The target is a TonB C-terminal domain-containing protein from Sphingomonas, and the sequence used here may be just one domain of it. Its site combines a strand edge and neighbouring hydrophobic side chains, a short helical region with arginines at one end, and a proline-containing loop.

Target sequence: MLQAVLTFALLASAGKATSAQLISVQLDYPPTALRARSEGVVAFEVKLAKNGKVIGCRVTQTSDHADLDQQTCSQLRKTAQFKPALDLMGKPVSTTYAGRLRWQLPRSAPETVPVTVPQ

The starting design is a 66-residue minibinder: MSEKDRKYYLKLYKIFSKENPEDAEIIRKKFGDFDELSKDEQEDALIDFMELYLRNSGYAHLNLKQ

A model of the two together, with the target as the first chain:
């Protein structure tokens, strides 16, 4: 009757399923898009290994600018760091992660403050 | 680059280089005096400056959904 109850309680509290979480990514505006003043939103999906590394990336909705689309997946594959997803037992699992990246240029200084949503 | 786009970047360069003299100095060291550059060289300098500014200022955003 003894230790099994205590050990079971500790194991029951040990793990919860959690989603993968983006820690960091480097976002460099492509020079071709700067020259053309291209802006837009790229919807993407990344495939994450158990260790949180990006092992796949695809554009699910184009920004209508190939350079912004390509830069999005290039930057995610090369620079993104994710905290792994965990299953109900607290074990790392492979998963997919969906998001949107907004490429936006300053409107004009100083009356515009950069925000997450362009007009 | 169109003339409209050139005017846009030149306006931002004048404003943002005052706020970011370190980045402006990097551009000056790389390209030399801006006014002595050819038109194509001036455009390259403006683009390089904007790359530095945007990286340092956080103007690019990631809007993530779970």

At the start, the binder's first and third helices meet the target's Pro31, Leu34, Arg35, Arg37 and Pro106, while its tail runs beside the target strand carrying Arg100. Each design below makes changes to the binder that is the running best at that point. All structures and outcomes are computed predictions, with no experimental check.

The first design combines Y8W and D44L. If tested, it should come out far behind the running best. The binder's Tyr8 lies against target Arg37 and hydrogen-bonds to the backbone of target Pro106, while its Asp44 forms a salt bridge with target Arg35. Tryptophan lacks the hydroxyl and leucine lacks the charge, so both polar links are probably lost, although the variant cannot be placed reliably on the target.

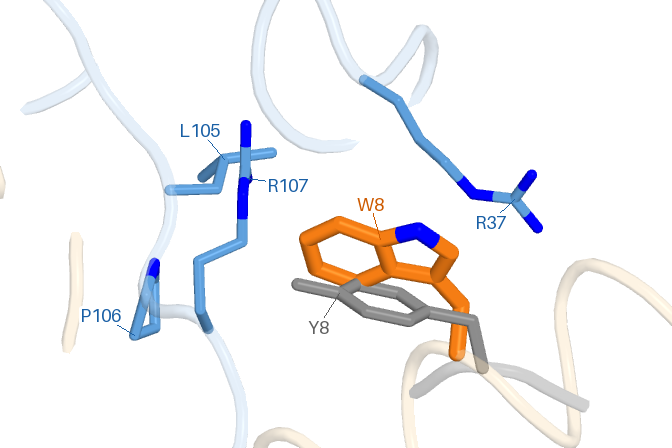
Y8W, with the old side chain in gray, the new one in orange, and target Arg37, Leu105, Pro106 and Arg107 in blue. In every panel, a dashed line is a polar contact in that particular model; the text follows the consensus of the predictions, so the two can differ.

With M1D and R55N, predicted affinity drops sharply. The binder's Met1 has no stable contact, but its Arg55, in the third helix, pairs with target Asp28. Asparagine is shorter and neutral and cannot keep that salt bridge. This is a plausible cause, but there is no dependable model of the new complex, and M1D may contribute.

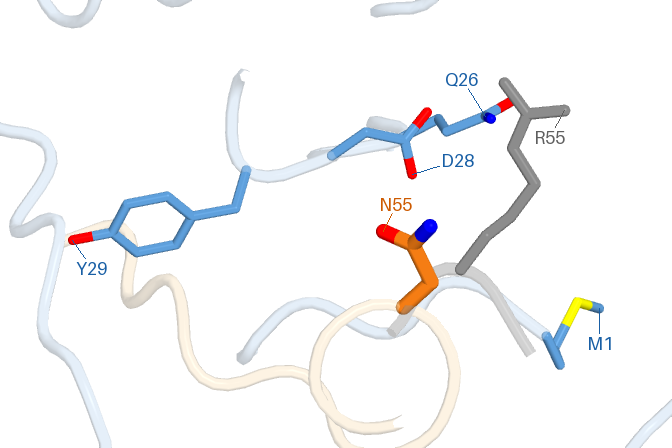
R55N beside target Gln26, Asp28 and Tyr29.

In the complex, Y9M with R55N is predicted to be strongly affinity-reducing. The binder's Tyr9 rests on target Leu34 and Arg37 and hydrogen-bonds to that leucine's backbone. Methionine offers neither ring nor hydroxyl, and the charge facing target Asp28 is again removed. Either loss could matter, and the new binding geometry is uncertain.

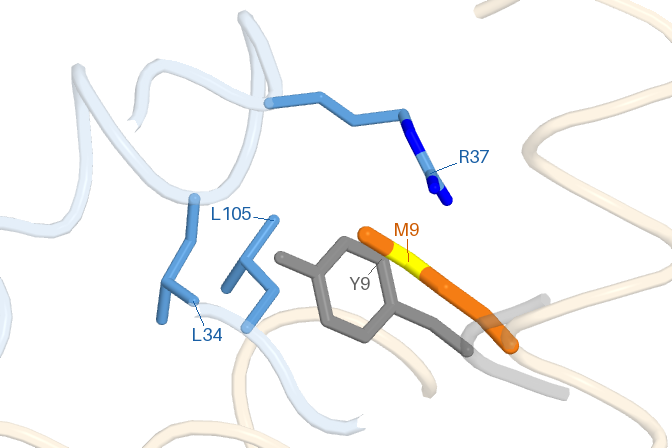
Y9M among target Leu34, Arg37 and Leu105.

A design carrying M1D and D5E should, if tested, trail the running best by a wide margin. The binder's Asp5 lies against target Arg37 and forms a salt bridge with it. Glutamate keeps the charge but adds a methylene, which may fit poorly here. With no trustworthy placement of the variant, that effect cannot be separated from the new acid at the binder's N-terminus.

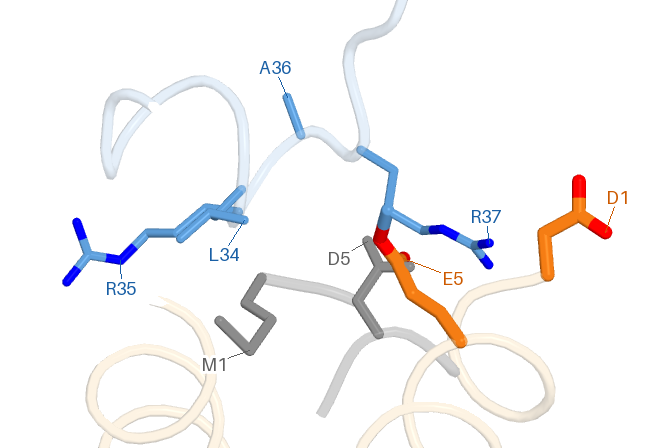
D5E and M1D, shown with target Leu34, Arg35, Ala36 and Arg37.

Predicted affinity for I47W with R55A goes down steeply. The binder's Ile47 nestles against target Pro31, Leu34 and Arg35, where tryptophan may be too bulky. Alanine at binder position 55 also gives up the salt bridge to target Asp28. No reliable complex emerges to show which matters more.

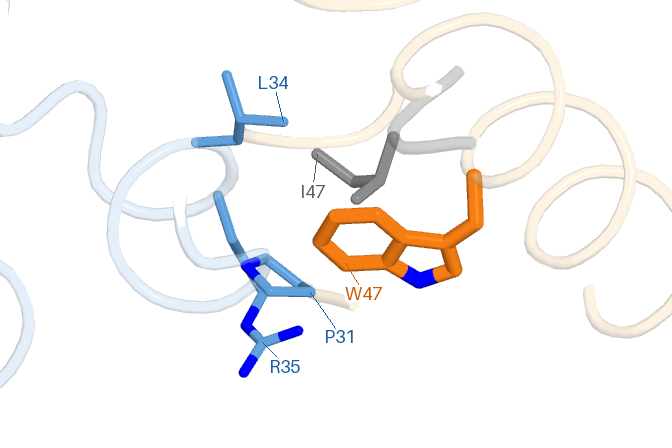
I47W with target Pro31, Leu34 and Arg35.

Together, D5N and K65Q are predicted to enhance affinity, and both are carried forward in the new running best. The binder's Asn5 stays against target Arg37 but trades the salt bridge for a hydrogen bond to the backbone of target Arg35. An amide can donate a hydrogen bond where a carboxylate cannot, which may suit this helix end. Binder residue 65 only grazes the target strand before and after, though removing a positive charge near target Arg100 could also help.

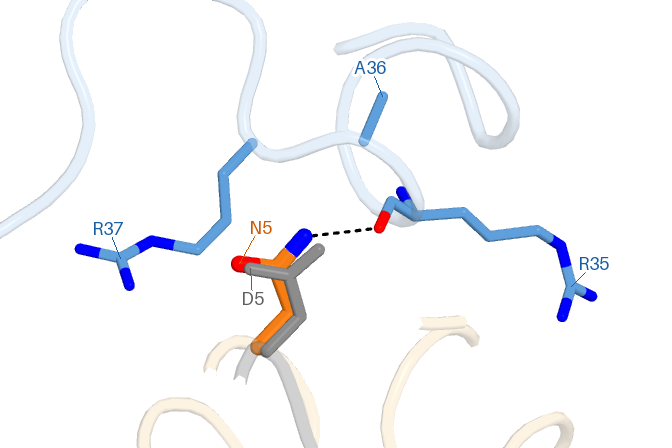
D5N beside target Arg35, Ala36 and Arg37.

If N5T with N63D is tested, it should come out behind the running best. The binder's Thr5 still touches target Arg37 but lacks the hydrogen bond to Arg35. Its Asp63 keeps asparagine's backbone pairing with target Arg100 and adds packing there. The binder also shifts, gaining some contacts while its Tyr9 leaves target Arg37 and its Tyr59 leaves target Leu105. The missing amide at position 5 is one possible cause.

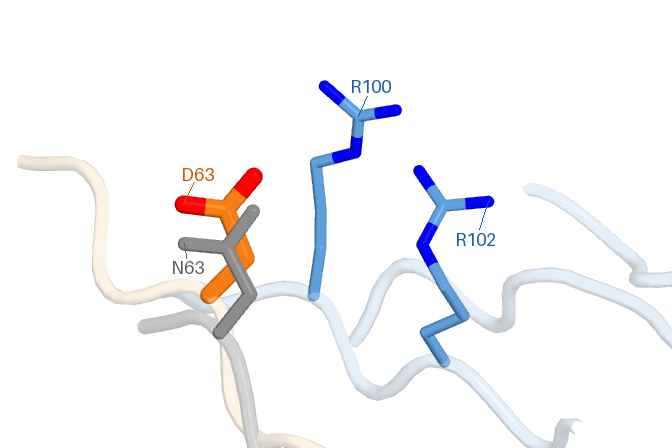
N63D with target Arg100 and Arg102.

For R55K with Q65K, predicted affinity goes down. The binder's Lys55 keeps a positive charge yet makes no lasting contact, suggesting that the bridge to target Asp28 needs arginine's reach or its broad guanidinium group. Binder Lys65, like the glutamine, only brushes the strand, but it returns a positive charge to the vicinity of target Arg100.

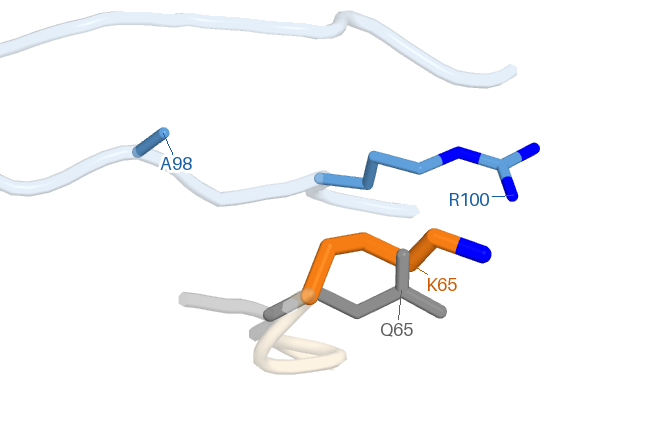
Q65K near target Ala98 and Arg100.

The K4Y and L64H pair is modelled as strongly affinity-reducing. Binder residue 4 skims target Arg37 with either side chain. The binder's Leu64, however, sits against target Leu22, Phe44 and Tyr97, while histidine finds no stable contact and the binder moves. A more polar ring probably suits this hydrophobic patch poorly.

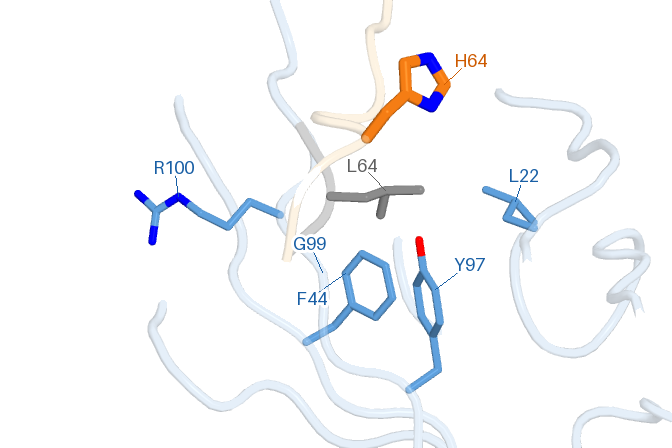
L64H with target Leu22, Phe44 and Tyr97.

Put to the test, N5S with L62I should fall behind the running best. The binder's Ser5 remains on target Arg37 without the hydrogen bond to Arg35. Its Leu62 fits against target Leu22 and Leu101, whereas isoleucine makes only glancing contacts, perhaps because branching close to the backbone gives the wrong shape. Binder Tyr59 also loses its contact with target Leu105.

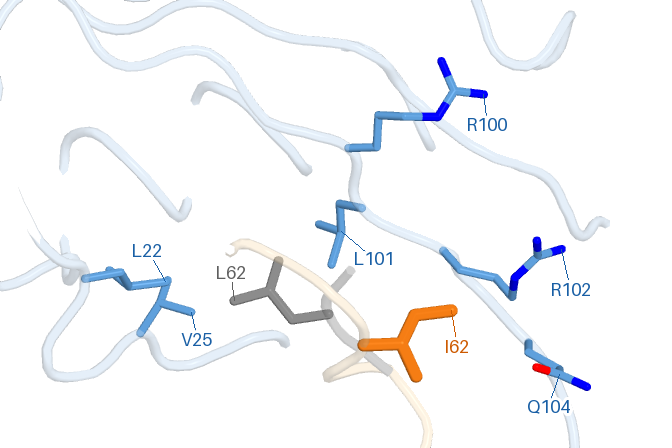
L62I among target Leu22, Val25, Arg100, Leu101 and Arg102.

Computed affinity for L54F with L62F falls a long way. Binder residue 54 moves from target Tyr29 and Pro106 to Leu34, Leu105 and Pro106. Binder residue 62 keeps target Leu101 but exchanges Leu22 for Leu27. Both rings find hydrophobic partners, but the binder is displaced, which suggests that the original fit cannot accommodate one or both.

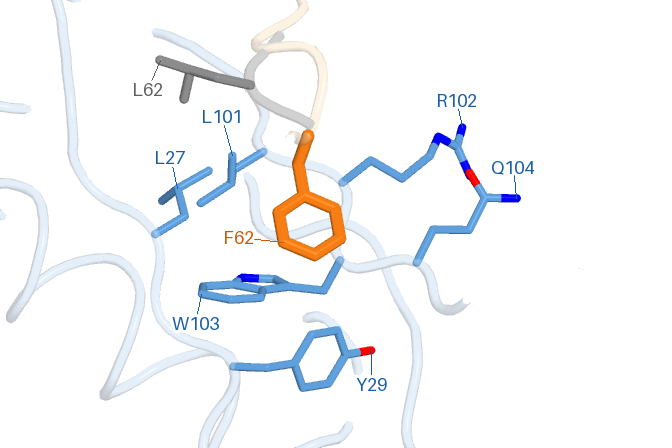
L62F with target Leu27, Tyr29, Leu101 and Trp103, the old binder overlaid on the new pose.

Combining N5D and I15L is expected to reduce affinity. The binder's Asp5 recovers the salt bridge to target Arg37 and loses the hydrogen bond to Arg35, while binder residue 15 gives up a faint contact with target Ala109. This supports the idea that the backbone bond is worth more here than the charge pair, though I15L may share the cost.

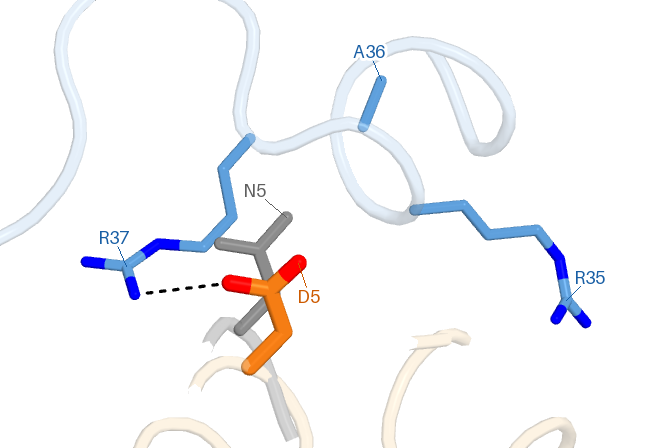
N5D beside target Arg35, Ala36 and Arg37.

If K11Y with S57L is tested, it should finish far behind the running best. The binder's Tyr11 settles onto target Ser108 and Ala109, which lysine hardly reaches, and binder residue 57 has no persistent contact in either form. The binder repositions, adding contacts through its Asn5 and Tyr8 while its Tyr9 loses target Arg37. These contacts do not explain so large a decline.

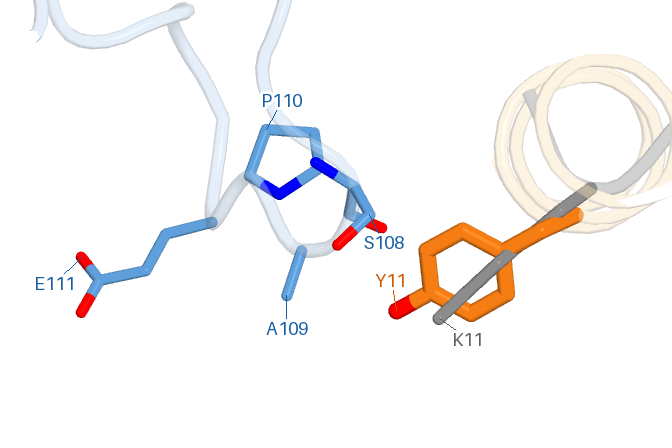
K11Y along target Ser108, Ala109, Pro110 and Glu111.

With E51Q and A60L, predicted affinity goes up, and both changes join the running best. The binder's Glu51 is only loosely in touch with the target in the preceding best, whereas Gln51 hydrogen-bonds to the backbone of target Tyr29. The binder's Ala60 rests on target Leu27 alone, while Leu60 also reaches Tyr29 and Trp103 on the target. Binder Met50 picks up target Pro106 as well. The new hydrogen-bond donor and the fuller hydrophobic packing may both contribute.

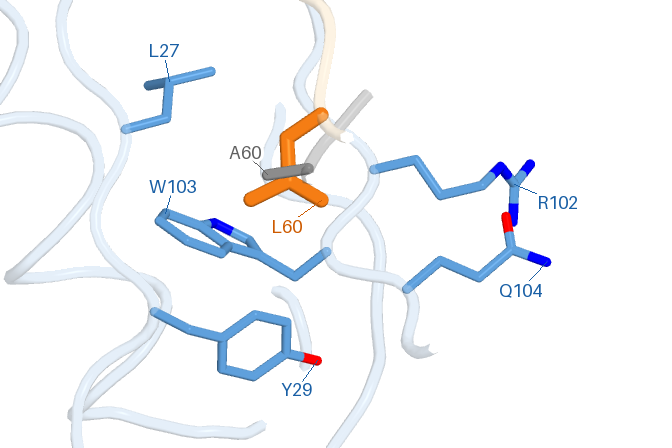
A60L among target Leu27, Tyr29 and Trp103.

In the complex, Y9F with Q65V is predicted to be roughly affinity-neutral, so neither is kept. The binder's Phe9 loses the hydrogen bond to target Leu34 but still lies against that residue and target Arg37, suggesting that the ring matters more than the hydroxyl. Binder Val65 retains glutamine's backbone pairing with target Ala98, which needs no particular side chain.

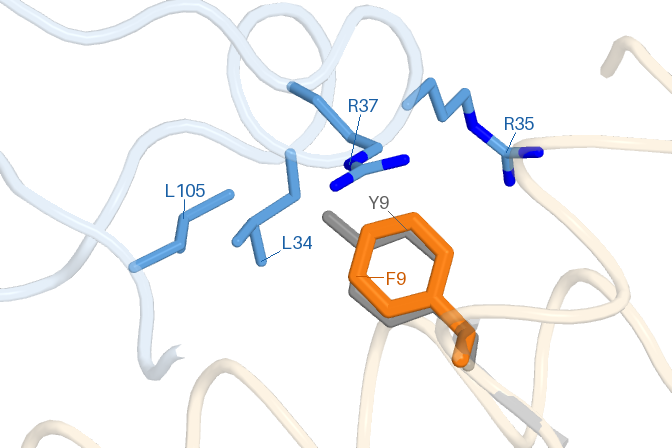
Y9F with target Leu34, Arg35, Arg37 and Leu105.

A design with F16E and L62F should test behind the running best. The binder's Phe16 lies against target Pro106, a nonpolar contact that glutamate does not keep. Its Leu62 now touches target Leu22, Val25, Phe44 and Leu101, and phenylalanine holds none of them. As the binder shifts, its Tyr9 gains a hydrogen bond to target Arg37, but its Leu60, Asn63 and Leu64 lose links to target Trp103, Arg100 and Phe44, respectively. An oversized residue 62 may be prying the tail loose.

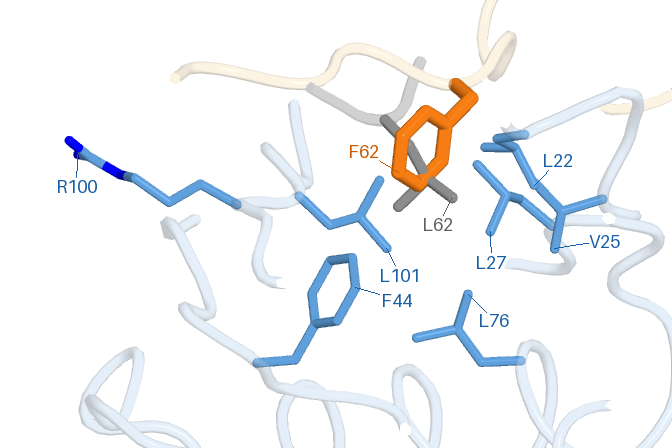
L62F with target Leu22, Val25, Leu27, Phe44 and Leu101.

Predicted affinity for I15V with N63E stays about the same, and the running best is unchanged. Binder residue 15 loses its marginal contact with target Ala109. Binder Glu63 preserves the backbone pairing with target Arg100 and adds a salt bridge to it. That bridge may gain little over interactions with water, or I15V may offset it.

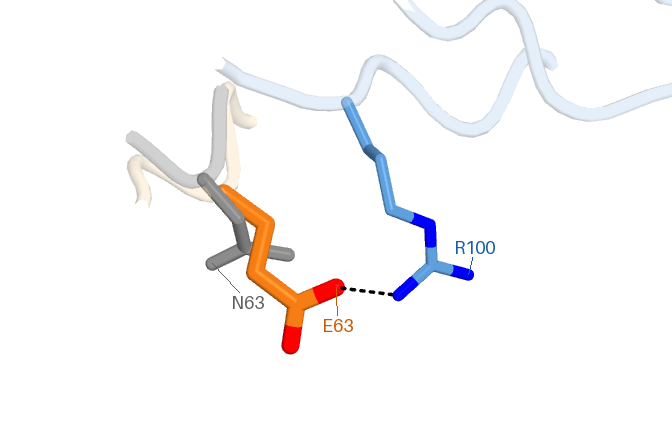
N63E beside target Arg100.

The best design overall carries D5N, E51Q, A60L and K65Q. It is predicted to bind far better than the starting design, with a confidently modelled interface.

Final sequence: MSEKNRKYYLKLYKIFSKENPEDAEIIRKKFGDFDELSKDEQEDALIDFMQLYLRNSGYLHLNLQQ

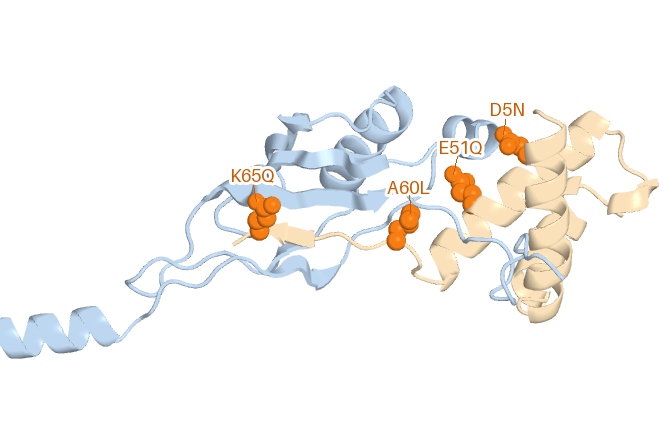
The final complex, with the target in pale blue, the binder in pale orange and side chains that differ from the start as orange spheres.

Because the changes come in pairs, preferences at single positions are inferences. In the binder's tail, the predictions favor leucines at 60, 62 and 64, covering the target's hydrophobic surface from Tyr29 and Trp103 across to Leu22, Phe44 and Phe82. Binder positions 63 and 65 pair with the target strand through their backbones and appear more tolerant of substitution. In the helices, the favored design uses neutral amides at 5 and 51 to bond to the target backbone, with Asp44 and Arg55 opposite target Arg35 and Asp28. Its aromatic residues at 8, 9, 16 and 59, together with its Ile47, Met50 and Leu54, cover the region around target Leu34, Arg37 and Pro106.

The predictions disfavor designs that replace the binder's Arg55, put bulky rings at 47, 54 or 62, use isoleucine at 62, or bring polar side chains to 16 or 64. Overall they favor closely fitting hydrophobic side chains and hydrogen bonds to the target backbone over added bulk or extra salt bridges.